Swapping residues in a nanobody against a TrbG/VirB9 protein

The target is a TrbG/VirB9 family P-type conjugative transfer protein from Pseudomonadota.

Target sequence: LIIGYRIGARGRHAPAWTPERVFDDGSKTYIQFAPDLGTTEAPPLFVIGENKQAELVNYRVQGRYYVIDRLISVAELRLGSKKQEVVRIERQRDGRS

Starting nanobody, numbered sequentially along the chain: EVQLQASGGGLVQAGGSLRLSCAASGRTSSIKIMAWFRQAPGKEREFVTAILWSTGITSYTDSVKGRFTISRDNAKNTVYLEMNSLKPEDTAVYYCATLTKYRGNIFTDESSYDYWGQGTQVTVSS

None of these binders has been made or tested, so every structure and binding effect here is a prediction.

Q: The binder's I57, in CDR2, rests against the target's F46, A54, E55 and L56. Does a mutant with I to L at position 57 hold on more tightly?

A: Seemingly not; its predicted grip loosens, and no reliable pose emerges. Leucine is just as greasy but branches farther from the backbone, so shape probably matters here.

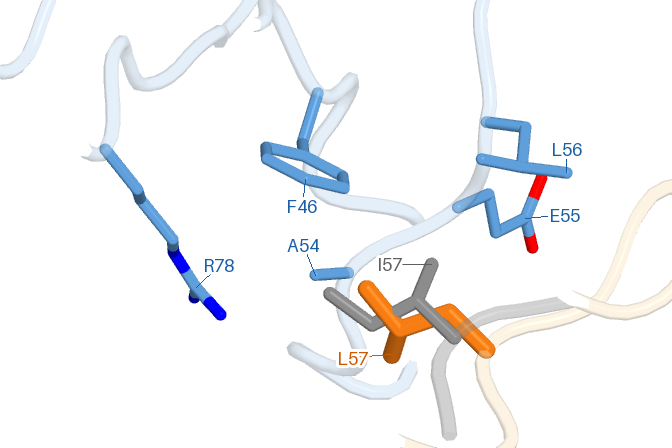
I to L at 57 near the target's F46 and L56, with the old side chain gray, the new one orange and target residues blue. Each close-up shows one of several predicted models, with close polar atoms joined by dashes; some don't hold up in repeat predictions, and the text doesn't count them.

Q: The binder's Y102, in CDR3, touches the target's P44. Gain, loss or no change from Y to W at position 102, together with I to R at position 57?

A: A predicted loss, with no trustworthy pose. A long, charged arginine may suit the surface around the target's F46 poorly, but either swap could be responsible.

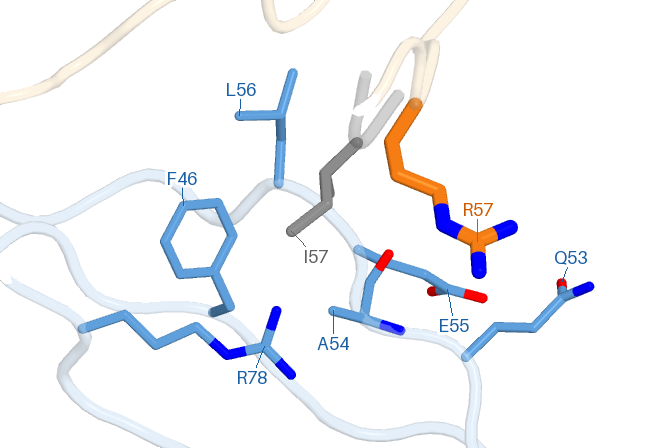
I to R at 57 near the target's F46, A54, E55 and L56.

Q: I106, in CDR3, lies against the target's N58, Y59 and R60. Might I to Q at position 106 be expected to weaken binding?

A: No; it should bind better, and this becomes the working design. Q106 touches only the target's R60. A polar amide may be more comfortable than a hydrocarbon beside that charged residue.

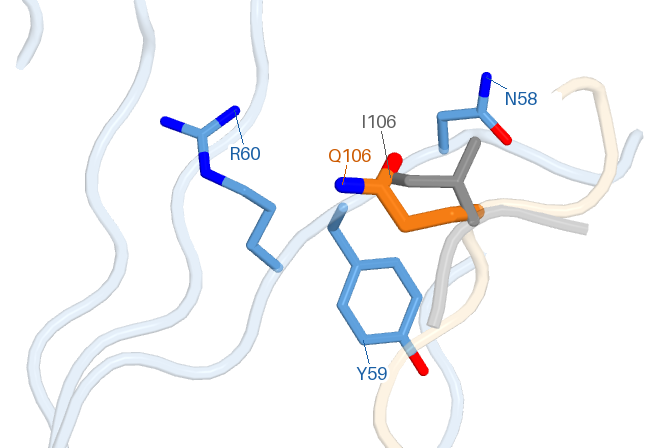
I to Q at 106 beside the target's N58, Y59 and R60.

Q: In CDR3, L99 has no steady target contact, while Q106 touches the target's R60. Quick sanity check on L to K at position 99 plus Q to I at position 106: gain, loss, or wash?

A: A large predicted loss, with no convincing pose. Undoing the helpful glutamine probably costs something, and lysine may disturb the loop's own packing.

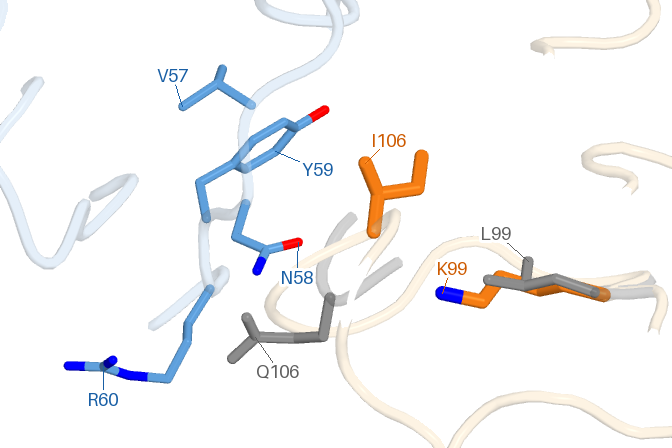
L to K at 99 and Q to I at 106, overlaid on the earlier pose near the target's N58 and R60.

Q: F107, in CDR3, covers the target's L56, V57 and N58, and its backbone hydrogen-bonds to N58. Does F to S at position 107, with I to H at position 57 beside the target's F46, tighten the hold?

A: Seemingly not; the predicted grip loosens sharply and the pose becomes uncertain. Both swaps put polar groups where hydrophobic side chains meet the target's L56, a likely cause.

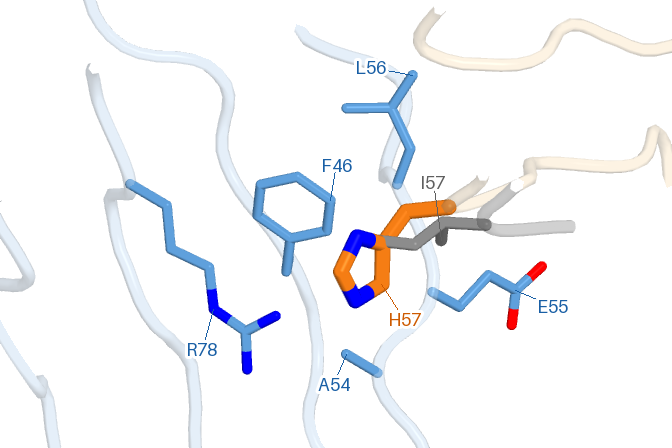
I to H at 57 near the target's F46, A54 and L56.

Q: Gain, loss or no change from I to V at position 57 and F to W at position 107, the same pair that meets the target's L56?

A: A large predicted loss, again without a dependable pose. Staying hydrophobic is apparently not enough. Valine may leave a gap, or tryptophan may crowd the site.

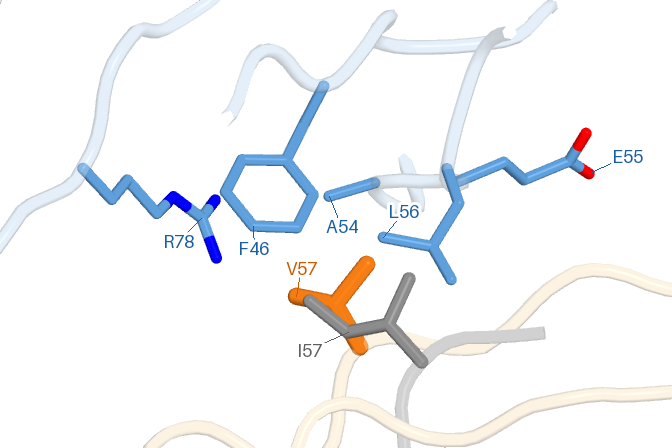
I to V at 57 near the target's F46, A54 and L56.

Q: T100, in CDR3, makes no steady contact with the target. Might T to L at position 100 be expected to bind more poorly?

A: No; binding should be similar, so the swap is not kept. L100 also stays off the target. The binder's Q106 picks up the target's N58, while its N105 loses packing and a backbone hydrogen bond with the target's Y59, changes that may offset each other.

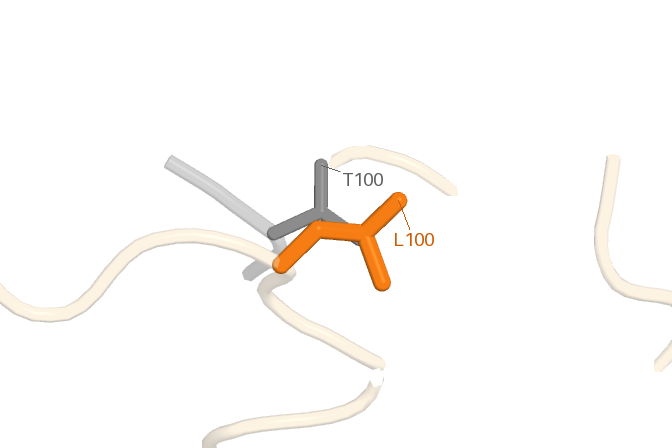
T to L at 100, with no target residue close enough to draw.

Q: Back to I57, which sits against the target's F46, A54, E55 and L56. Quick check on I to R at position 57 alone: gain, loss, or wash?

A: A large predicted loss, with no reliable pose. Arginine does damage without any partner swap. Together with the leucine result, this suggests a spot that needs both isoleucine's hydrophobicity and its shape.

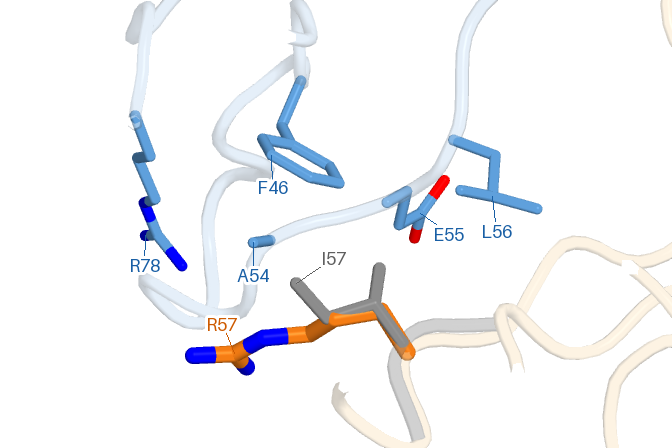
I to R at 57, overlaid on the earlier pose near the target's F46 and L56.

Q: The binder's S59, in CDR2, touches the target's L56. Does the mutant with S to E at position 59 hold on more tightly?

A: Seemingly not; the predicted grip is far looser and the model settles on no clear pose. Glutamate may be too large and too charged to sit against leucine, and the target's nearby E55 could repel it.

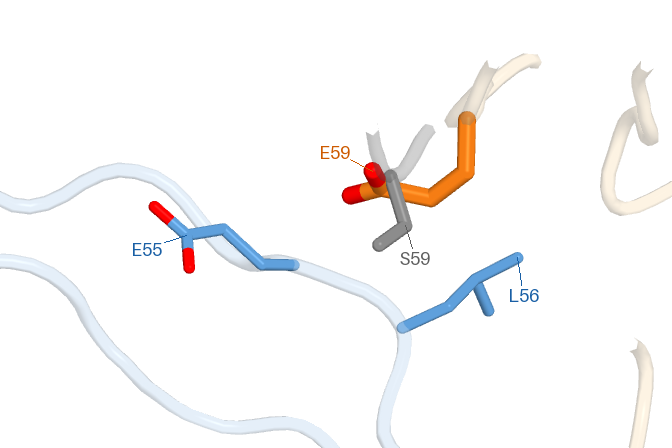
S to E at 59 beside the target's E55 and L56.

Q: I33, in CDR1, has no steady target contact, and Y102 touches the target's P44. Gain, loss or no change from I to L at position 33 with Y to K at position 102?

A: A predicted gain, and both swaps join the working design. L33 just grazes the target's L56, while K102 has no lasting contact. The P44 contact seems dispensable, but these small changes don't explain the gain or show which swap earns it.

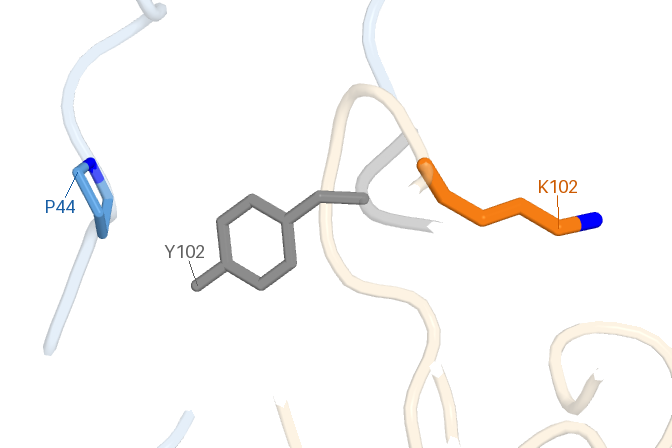
Y to K at 102 near the target's P44.

Q: Neither T100 nor S112 in CDR3 touches the target steadily. Might T to L at position 100 with S to N at position 112 be expected to bind more poorly?

A: No; it should bind better, and both are carried forward. Neither new residue makes a steady contact, so any effect is probably indirect, perhaps through loop shape. The leucine was neutral alone, but in an earlier design, so the asparagine can't take sole credit.

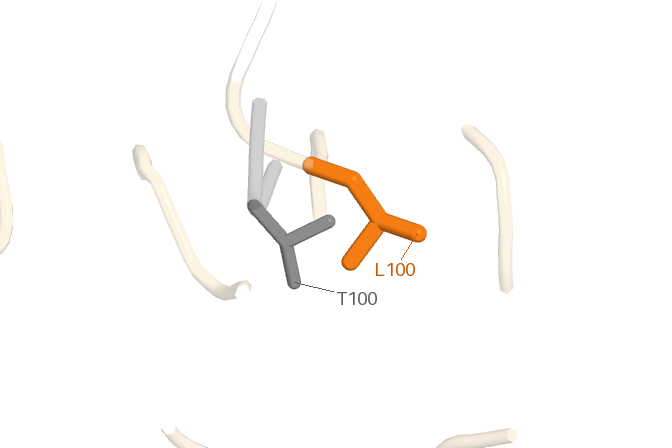
T to L at 100, with no target residue within drawing range.

Q: In CDR3, N105 lies against the target's Y59 and pairs backbones with it, while T108 touches and hydrogen-bonds to the target's N58. N to S at position 105 with T to Q at position 108: gain, loss, or wash?

A: A large predicted loss, leaving no credible pose. Serine offers less surface, and the longer glutamine may miss threonine's short-range bonding. Either could loosen this stretch of the loop.

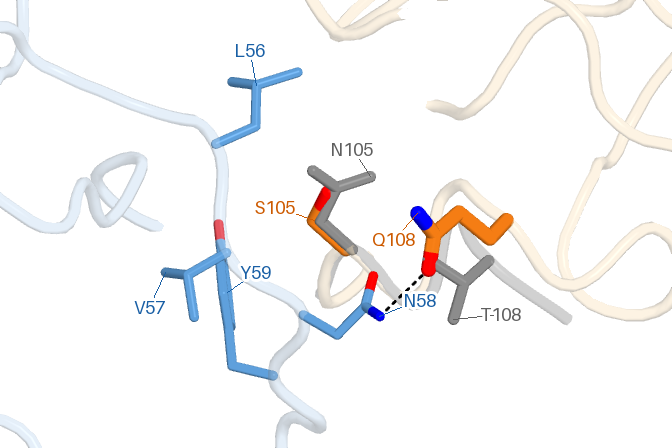
N to S at 105 and T to Q at 108 along the target's L56 to Y59.

Q: R103, in CDR3, rests on the target's V61, and N105 on its Y59. Does the mutant with R to G at position 103 and N to R at position 105 grip more tightly?

A: Seemingly not; its predicted grip is much weaker. G103 loses contact, although R105 keeps the backbone hydrogen bond and touches the target's Y59 and V61. Covering V61 from another position apparently isn't enough, and glycine may make the loop floppier.

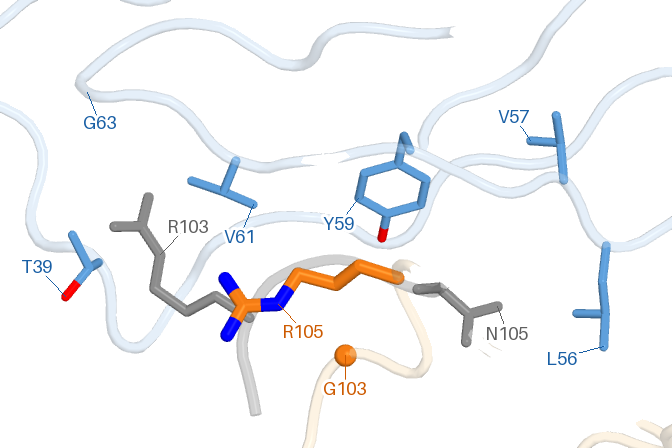
R to G at 103 and N to R at 105 near the target's Y59 and V61.

Q: Gain, loss or no change from R to M at position 103, changing only the residue on the target's V61?

A: A predicted loss. M103 settles against the target's A42 and Y59 instead. Methionine is long and flexible too, so arginine's charged tip or extra reach may be what counts.

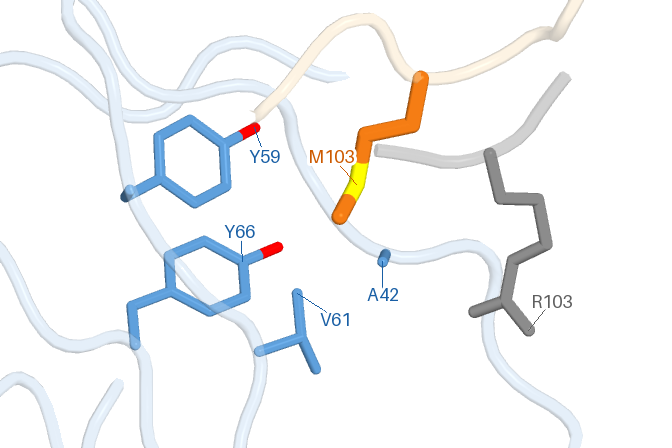
R to M at 103 near the target's A42, Y59 and V61, with the old binder overlaid on the new pose.

Q: Might Y in place of R at position 103, again at the target's V61, be expected to bind more poorly?

A: Yes, poorer binding is expected. Y103 moves to the target's P44, and the binder's N105 loses its backbone hydrogen bond to the target's Y59. Every replacement tried at 103 leaves V61, suggesting that arginine helps position the loop.

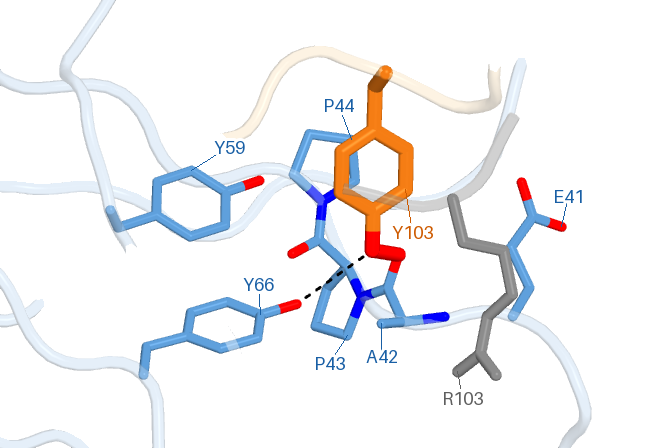
R to Y at 103 near the target's P44 and Y59, with the old binder overlaid on the new pose.

Q: L33 grazes the target's L56, and F107 covers its L56, V57 and N58. Quick check on L to M at position 33 with F to Y at position 107: gain, loss, or wash?

A: A predicted loss. M33 makes fuller contact with the target's L56, and Y107 keeps phenylalanine's contacts while adding a hydrogen bond to the L56 backbone. The contacts don't explain the drop, though crowding or the cost of burying a hydroxyl might.

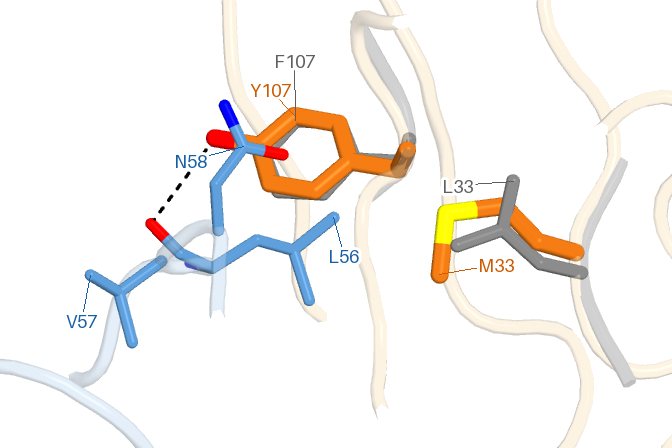
L to M at 33 and F to Y at 107 beside the target's L56, V57 and N58.

Q: The binder's T58, in CDR2, forms a backbone-to-backbone hydrogen bond with the target's L56. Does T to G at position 58 tighten the hold?

A: Seemingly not; the predicted grip loosens. The bond survives, but the binder's I57 loses touch with the target's L56. Threonine favors an extended backbone, and flexible glycine may let its neighbor slip.

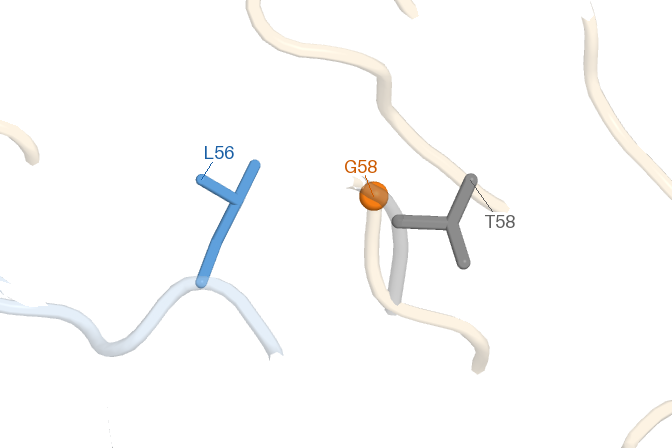
T to G at 58 beside the target's L56.

The best design overall carries I to L at 33, T to L at 100, Y to K at 102, I to Q at 106 and S to N at 112. It is predicted to bind far better than the start, with moderate confidence in the modelled interface.

Final sequence: EVQLQASGGGLVQAGGSLRLSCAASGRTSSIKLMAWFRQAPGKEREFVTAILWSTGITSYTDSVKGRFTISRDNAKNTVYLEMNSLKPEDTAVYYCATLLKKRGNQFTDESNYDYWGQGTQVTVSS

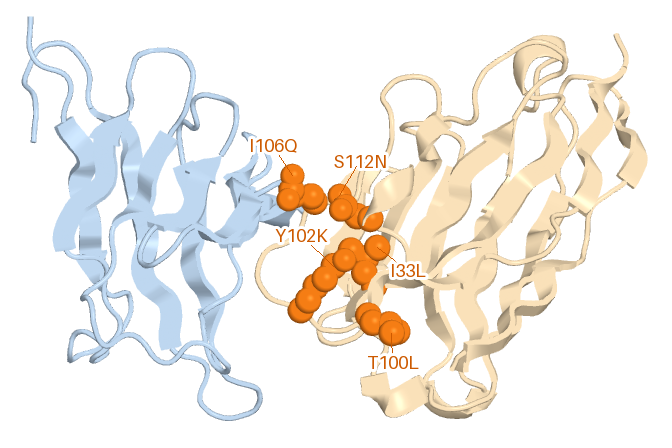
The final complex, with the target pale blue, the binder pale orange and changed side chains as orange spheres.

The predictions favor a binder that covers the target's F46 and its stretch from A54 to V61. In CDR2, that means hydrophobic L52 and I57 against the target's F46 and L56, with isoleucine specifically at 57. It also means threonine at 58, bonding through its backbone, and a small, uncharged serine at 59.

In CDR3, they favor arginine at 103 on the target's V61, asparagine at 105 along its Y59, and polar glutamine at 106 beside its R60. Phenylalanine at 107 and a short, hydrogen-bonding threonine at 108 hold the region around the target's N58, though 105, 107 and 108 are only tested in paired swaps.

The models argue against charge at binder positions 57 and 59, glycine at 58, and replacing R103. They also warn against trusting an added contact for its own sake, since the predicted gains come from swaps that shed contacts or sit at the edge of the interface and beyond.